# Reading the interface of a minibinder for MTH538

The target is the TIR-like domain of MTH538.

Target sequence: MVRKKVFVSYDHENDRQYRHMLEEWNTNPDFEFCFSSLSPNEVKKEDIMHAKEVITSKIKETDYTFVITGKDANKENKFHEDIGYRNWQNFEIAVSKANNKKLAGIKLNKKFESPQEIVGCGVKSAMSFTKEAILKALKDA

The starting binder has 64 residues: KFKVEVFIKDGIVEAIFRNKDGIELQGPEYDSMKGAARALVEDGMTLQEVKDFYEEHLDNNYEN

This is the structural model for those sequences.
């Protein structure tokens, strides 16, 4: 079975635990999806253009983008002007939209602010962080 | 409230998940969480931090 490729968009500092949980599901070769991510802990200003190229290339190779909305998902990055978007998650969502990738996501708490770039996109949102709910969101996207 | 124990046995990170009644939970999803616990510790989380994370995660996403 050829697994569908999913790019995981998440805030490295606060939400990497959830990325680890998703990637653990990859160890079952019969699982329909394969999660992958790029999460530089911090990107120097001089490296931003290269980081944008690498992230863009990775997203182009995937079928889906799965957006984890944690507490800082829409927090402004200190290099937002160089990124061209409020933060890296917003950049990743914008690239995904520009490349016609299917979008799904999960809001870890209803009080958390979604990345601006996902607003109004009709994203399929998982109702809980469970395998069943995330599979449903991906399949419905 | 769910209860989670995270510990090292023979050099390996182990986790035990219990429901509100103290019954140990079993199955593929819990096996995945045990594997992820090892990755979380390798990524720098303490055993207590992993325990607290999973207790909150289970309480927020699973019926007890």
């Amino acid at each position: 079975m050829v697994r569908k490729k999913v790019f995981v968009s998440y805030d490295h500092e606060n939400d990497r635990q959830y990325r680890h949980m998703l990637e653990e599901w990859n160890t079952n070769p019969d699982f329909e999806f394969c999660f992958s991510s790029l999460s530089p802990n911090e990107v120097k200003k001089e490296d931003i253009m290269h980081a944008k190229e690498v992230i863009t290339s990775k997203i182009k190779e995937t079928d889906y983008t799965f957006v984890i909305t944690g507490k800082d998902a829409n927090k402004e990055n200190k290099f937002h002007e160089d990124i061209g978007y409020r933060n890296w998650q917003n950049f990743e969502i914008a690239v995904s939209k520009a490349n016609n990738k299917k979008l799904a996501g999960i809001k870890l708490n209803k009080k958390f602010e979604s990345p601006q770039e996902i607003v109004g996109c009709g994203v399929k949102s998982a109702m809980s962080f469970t395998k069943e709910a995330i599979l449903k969101a991906l399949k419905d996207a | 409230k769910f209860k989670v124990e995270v510990f090292i046995k023979d050099g390996i990170v182990e986790a035990i998940f219990r429901n509100k009644d103290g019954i140990e939970l079993q199955g593929p999803e819990y096996d995945s969480m045990k594997g992820a616990a090892r990755a979380l510790v390798e990524d720098g989380m303490t055993l207590q931090e992993v325990k607290d994370f999973y207790e909150e995660h289970l309480d927020n996403n699973y019926e007890n």

The site is a largely helical surface spanning target His12 to Asn28, together with Ser128 to Lys131. At the start, the binder's first helix lies along target Arg16, His20 and Glu24, while its second meets Tyr18, Met21 and Phe129. All structures and changes in binding described here are computed, and none has been checked by measurement.

## 1. S32Q/Y54F

S32Q/Y54F is predicted to boost binding and becomes the current lead. In the first helix, Ser32 hardly reaches the target. The longer Gln32 lies against target Glu24 and Trp25 and hydrogen-bonds to Thr27, Lys131 and the Glu24 backbone. In the second helix, Phe54 keeps the tyrosine's contact with target Met21. The new bonds plausibly help, although neither mutation is tested alone.

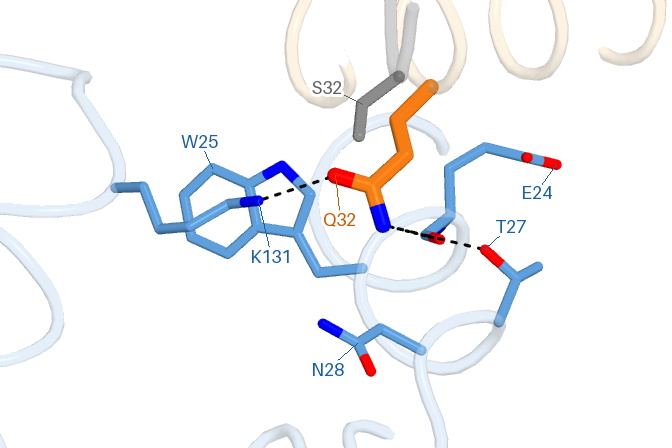
S32Q beside target Glu24, Trp25, Thr27 and Lys131, with the old side chain gray, the new one orange and target residues blue. Each close-up shows one of several predicted models, with close polar atoms joined by dashes; the text follows the consensus of the predictions, so the two can differ.

## 2. Q32E/D43E

With Q32E/D43E the modelled interface improves, and both mutations are kept. Glu32 trades the amide's hydrogen bonds for a salt bridge to target Lys131, staying against Trp25. Further along the helix, Glu43 retains the aspartate's links to target Arg16 and His20 and adds a salt bridge to Arg19. Both acids suit their basic neighbours, but their contributions cannot be separated.

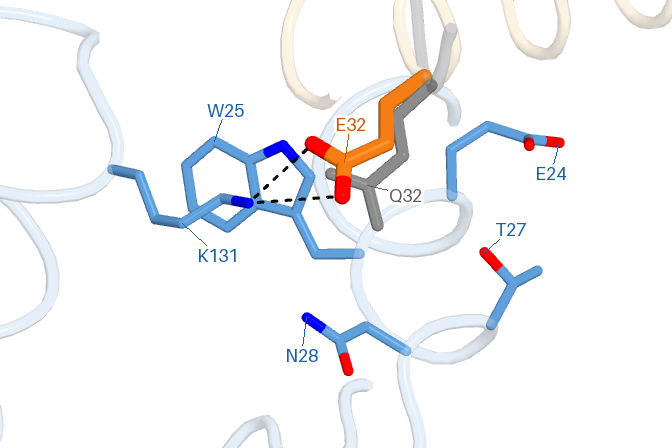
Q32E with target Glu24, Trp25, Thr27 and Lys131.

## 3. L40H

L40H is less likely to bind, by the model, and is dropped. Leu40, in the first helix, rests on target Gln17 and His20. Histidine keeps both contacts and hydrogen-bonds to Gln17, while binder Ala36 loses touch with His20. The added bonding may not repay the cost of burying a polar ring.

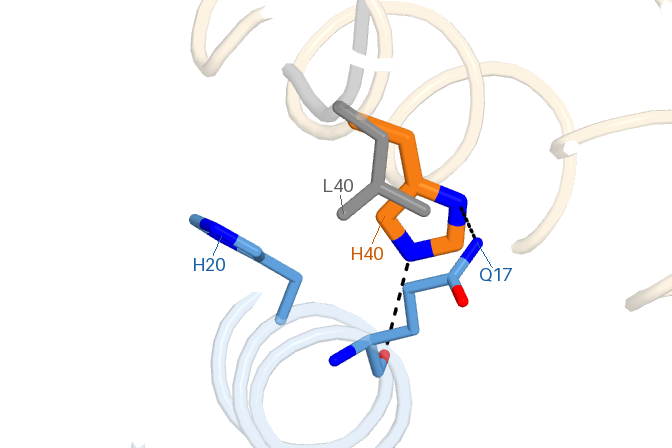
L40H with target Gln17 and His20.

## 4. E29S/L40Y

E29S/L40Y is far inferior by the score, so the current lead stands. The mutant has no reliable placement on the target. Binder Glu29 only grazes target Thr130 and Lys131 in the lead, so suspicion falls on the bulky tyrosine replacing a well-packed leucine, though this is unproven.

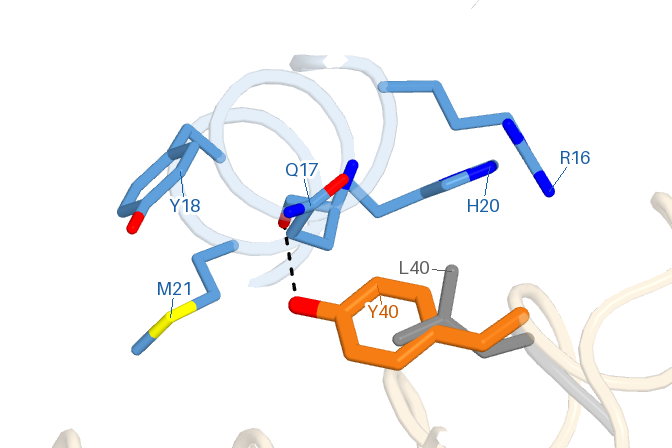
L40Y with target Gln17, His20, Met21 and neighbours.

## 5. L40M

L40M is more likely to bind, by the model, and becomes the current lead. Met40 keeps the leucine's contacts with target Gln17 and His20 and extends to Met21, which binder Met33 now also touches. Some packing near target Phe129 and Thr130 is lost. An unbranched, flexible, nonpolar chain seems to fit this spot better.

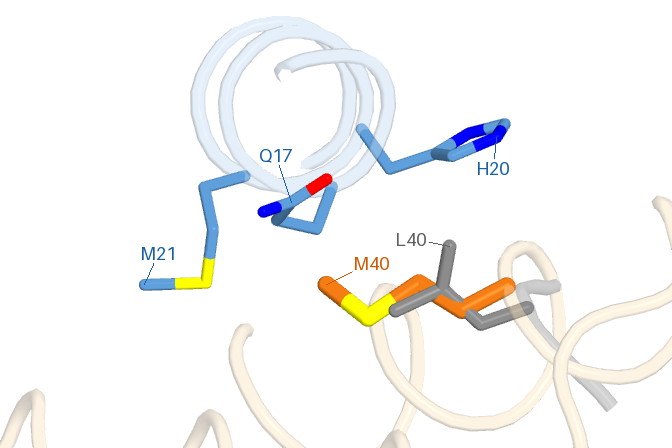
L40M with target Gln17, His20 and Met21.

## 6. E32L/A36R/A39V/M45F

E32L/A36R/A39V/M45F is predicted to diminish binding sharply and is discarded, with no dependable bound structure. Leucine cannot make the salt bridge to target Lys131. The other mutations enlarge binder Ala36, which faces target His20, Met21 and Glu24; Ala39, which faces His20; and the loop residue Met45, beside Gln17. Crowding and lost polarity are both possible causes.

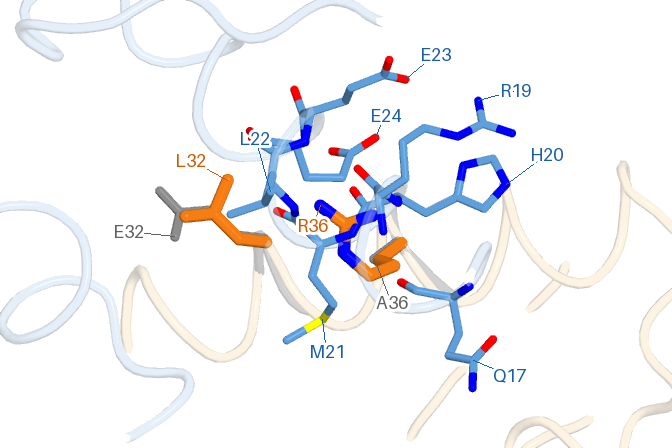
A36R and E32L laid onto the earlier design's pose, near target His20, Met21 and Glu24.

## 7. E32M

Under E32M the modelled interface deteriorates greatly, and Glu32 stays. Methionine lies against target Glu24 and Trp25 but gives up the salt bridge to Lys131, and binder Met40 slips off target Met21. Nonpolar contact apparently cannot replace a polar partner for the lysine.

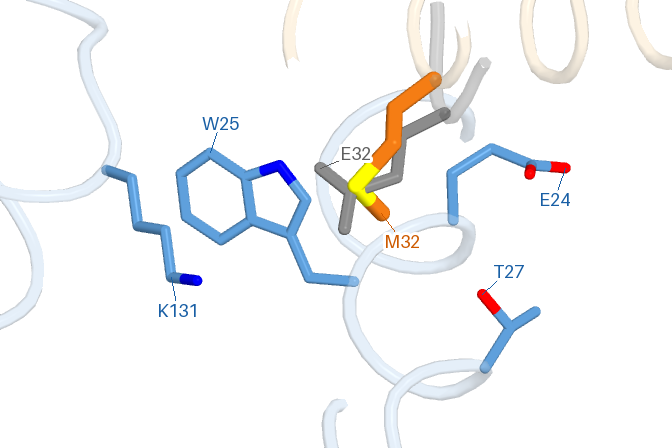
E32M with target Glu24, Trp25, Thr27 and Lys131.

## 8. E32Q

E32Q leaves predicted binding about level, and the current lead is unchanged. The salt bridge gives way to hydrogen bonds with target Thr27, Lys131 and the Glu24 backbone. Position 32 thus seems to need a long polar side chain, with the charge optional.

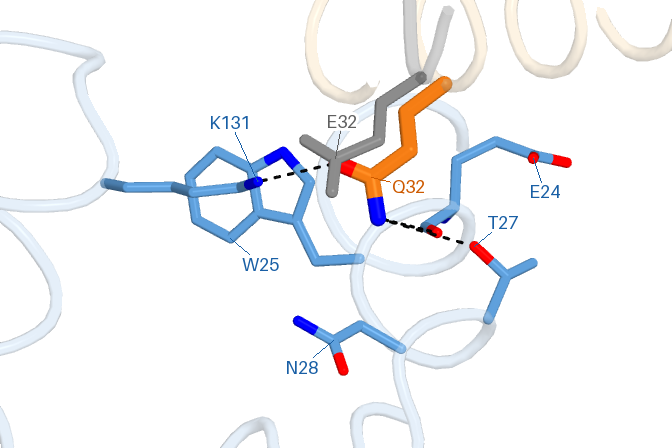
E32Q with target Glu24, Trp25, Thr27 and Lys131.

## 9. E32L

E32L is much less likely to bind, by the model, and is not kept. Like methionine, leucine touches target Glu24 and Trp25 but cannot bond to Lys131, which supports the need for polarity. This mutation alone might account for much of the loss in mutant 6.

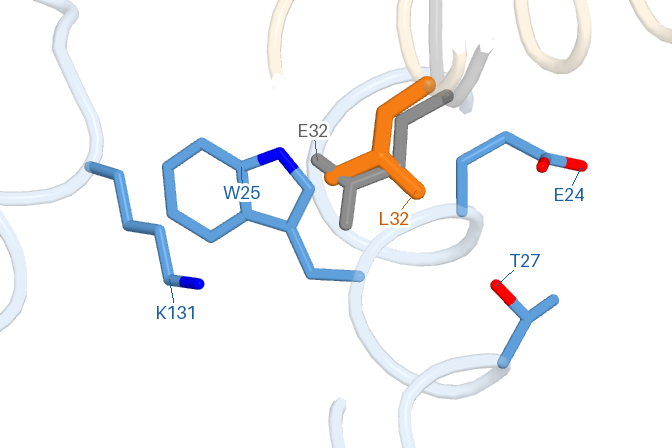
E32L with target Glu24, Trp25, Thr27 and Lys131.

## 10. M40S

M40S is predicted to diminish binding greatly, so Met40 remains. Serine hydrogen-bonds to target Gln17 but surrenders the packing against Gln17, His20 and Met21, and binder Met33 also leaves Met21. As with histidine, a hydrogen bond looks a poor substitute for nonpolar filling.

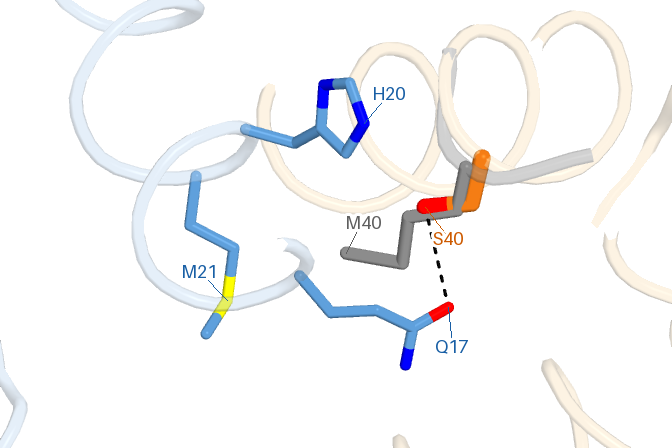
M40S with target Gln17, His20 and Met21.

## 11. E43T/F54W

E43T/F54W is far inferior by the score and is set aside. Thr43 still bonds to target His20 but loses the glutamate's contacts with His12, Arg16 and Arg19. Trp54 stays on target Met21, while binder Met33 and Met40 lose it. The missing acid, the larger ring or both could be responsible.

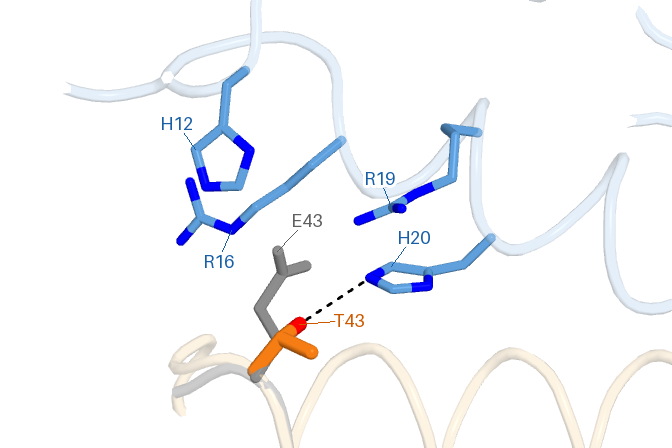
E43T with target His12, Arg16, Arg19 and His20.

## 12. I8V/E32Q/E43D/F54L

The modelled interface improves with I8V/E32Q/E43D/F54L, which becomes the current lead. Position 8, in a strand, has no steady target contact before or after. Gln32 restores its hydrogen bonds, an exchange that was neutral alone. Asp43 gives up the salt bridge to target Arg19 but packs against His12, Arg16 and His20, keeping both histidine bonds and adding a backbone hydrogen bond with Arg16. Leu54 still meets target Met21, so that contact needs no aromatic ring. No single mutation can be credited.

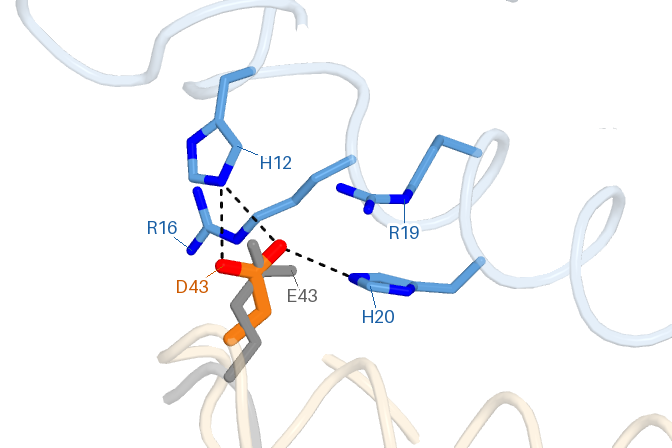
E43D with target His12, Arg16, Arg19 and His20.

## 13. E29D/M33A

E29D/M33A is far less likely to bind, by the model, and is dropped. Asp29 forms a salt bridge with target Lys131, which Glu29 only brushes, while Ala33 loses the methionine's contact with target Met21. Uncovering that nonpolar residue may cost more than an ion pair returns, though the aspartate could itself be harmful.

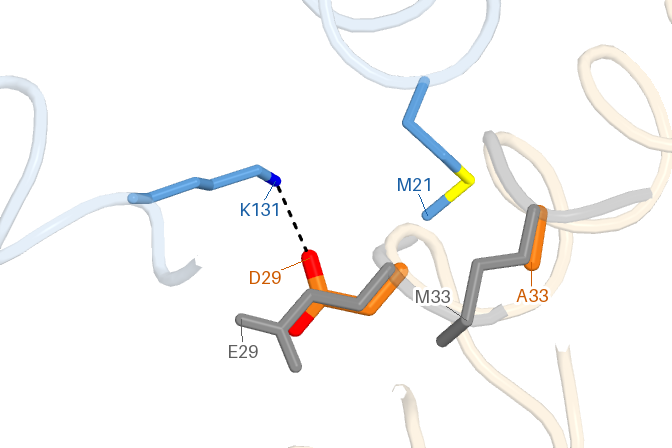
E29D and M33A with target Met21 and Lys131.

## 14. E29H/A36G/M40N/D43E

E29H/A36G/M40N/D43E is predicted to diminish binding steeply, and none of it is kept. His29 remains marginal beside target Lys131. Gly36 loses the alanine's packing on target Met21 and Glu24, and Asn40 no longer reaches Met21. Glu43 regains target Arg19 but loses His12. Thinner nonpolar packing is a likely cause, and glycine may also loosen the helix.

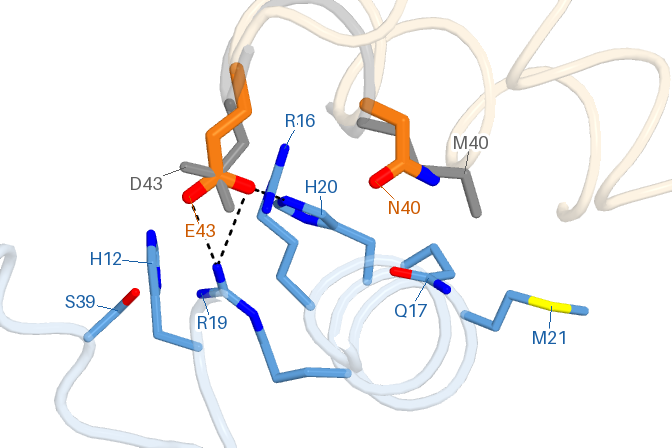
D43E and M40N with target His12, Arg16, Gln17, Arg19, His20 and Met21.

## 15. N61Q

N61Q is inferior by the score, so Asn61 stays. Near the end of the second helix, the asparagine rests against target Thr130, whereas glutamine scarcely touches it. With the amide unchanged, the extra length probably spoils the fit.

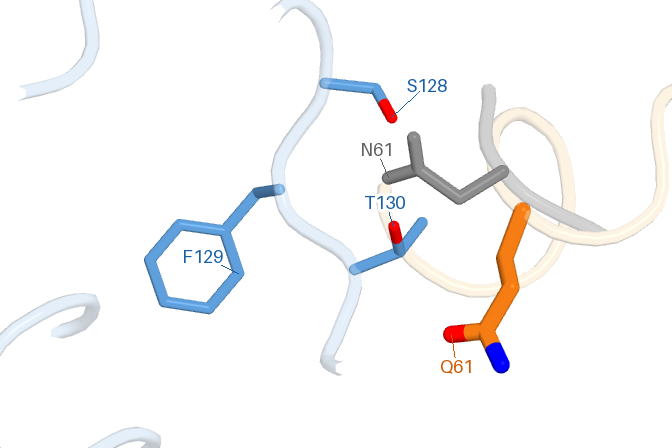
N61Q with target Ser128, Phe129 and Thr130.

## 16. E29D/M45K

With E29D/M45K the modelled interface deteriorates severely, and the current lead holds. Asp29 again pairs with target Lys131. Lys45 keeps the methionine's packing on target Arg16 and Gln17 but brings a positive charge close to the arginine, and binder Asp43 loses target His12. Repulsion is plausible, although E29D, shared with mutant 13, cannot be cleared.

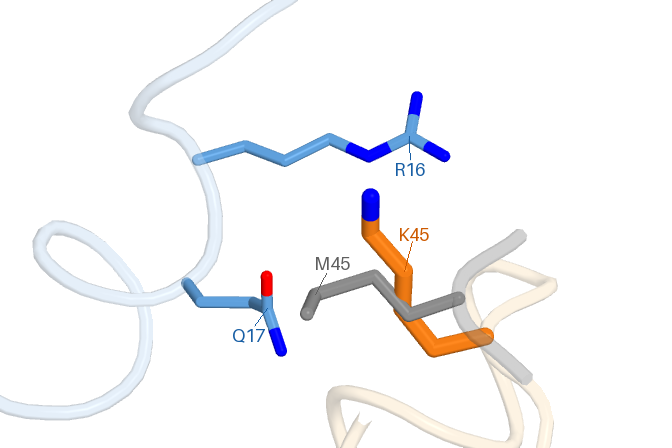
M45K with target Arg16 and Gln17.

## 17. F53W

F53W is less likely to bind, by the model, and is not adopted. In the second helix, tryptophan touches the same target residues as phenylalanine: Gln17, Tyr18 and Met21. Binder Asp43 meanwhile loses target His12 and gains a salt bridge to Arg16. The larger ring may shift the binder, but the contacts give no clear explanation.

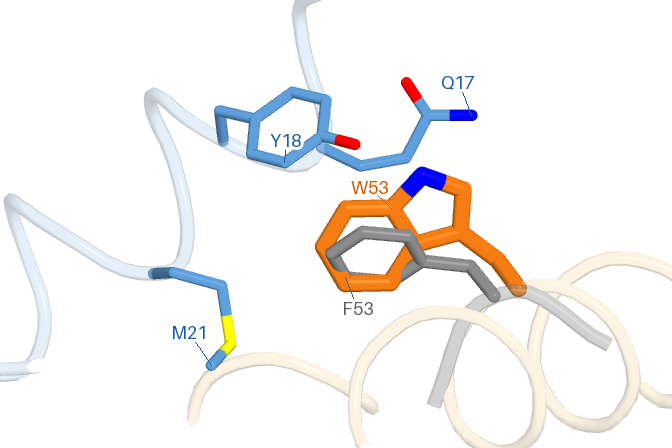
F53W with target Gln17, Tyr18 and Met21.

## 18. A36K/M40F

A36K/M40F is far inferior by the score and is discarded, as the model finds no convincing way to seat it. Lysine replaces a small residue tucked against target Met21 and Glu24, and a rigid ring replaces the adaptable Met40. Either could overfill the contact, echoing the mutants that carry Arg36 or Tyr40.

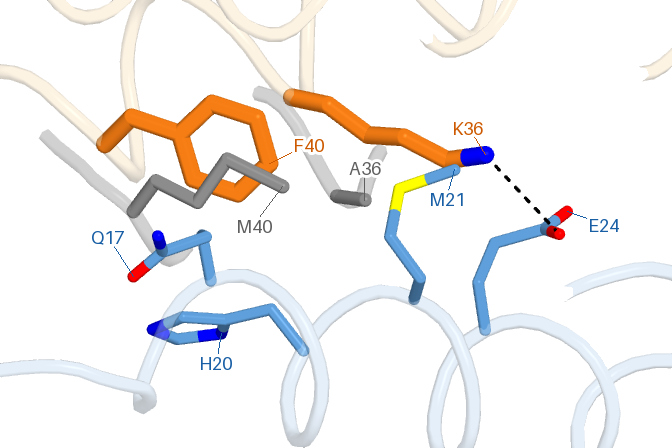
M40F and A36K with target Gln17, His20, Met21 and Glu24.

## 19. M33L/A39D/D43H/F53L

M33L/A39D/D43H/F53L is predicted to diminish binding heavily and is not carried forward. Its placement is too uncertain to show contacts. The mutations reshape two partners of target Met21, put a charge against target His20 and remove the acid facing His12 and Arg16, so the cause stays unresolved.

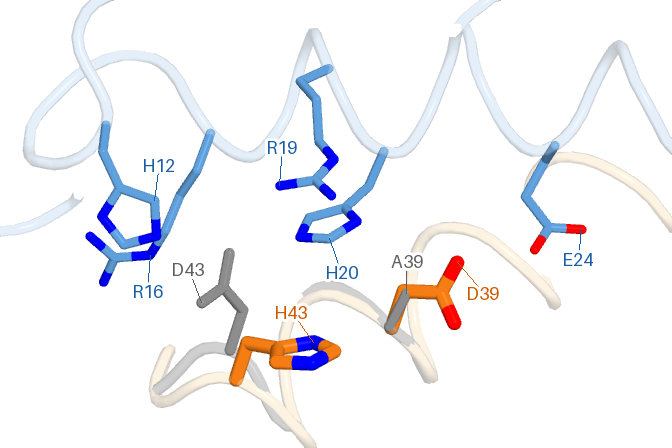
D43H and A39D laid onto the earlier design's pose, near target His12, Arg16, Arg19 and His20.

## What the predictions favor

The best design is mutant 12, which differs from the start by I8V/S32Q/L40M/Y54L. It is far more likely to bind, by the model, and its interface is predicted with confidence.

Final sequence: KFKVEVFVKDGIVEAIFRNKDGIELQGPEYDQMKGAARAMVEDGMTLQEVKDFLEEHLDNNYEN

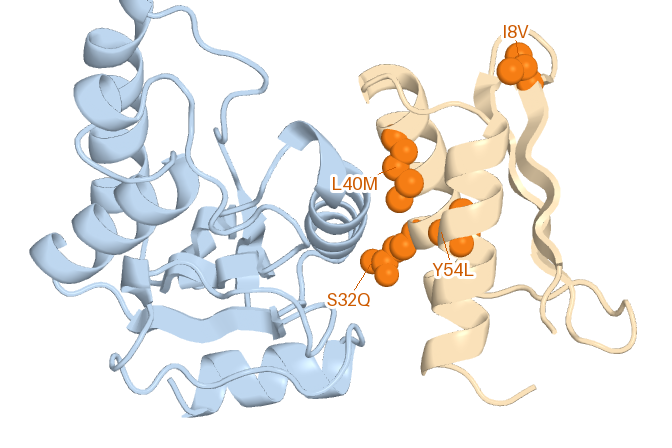
The final complex, with the target pale blue, the binder pale orange and side chains that differ from the start as orange spheres.

The predictions favor a nonpolar core around target Met21, built from binder Met33, Ala36, Met40, Phe53 and Leu54, with His57 bridging to target Phe129. At position 40, methionine does better than leucine, and histidine and serine do worse despite their hydrogen bonds. Phenylalanine is preferred to tryptophan at 53.

Polar residues flank this core. Position 32 needs glutamine or glutamate to engage target Lys131, and nonpolar replacements fare badly. Every lead has an acid at 43, facing target Arg16 and His20, and asparagine suits 61 better than glutamine.

On weaker evidence, from combined mutations only, keep alanine at 36 and 39, and avoid aromatic bulk at 40, tryptophan at 54 and a positive charge at 45. An added salt bridge or hydrogen bond is no assurance of better predicted binding, particularly when it comes with lost packing around target Met21.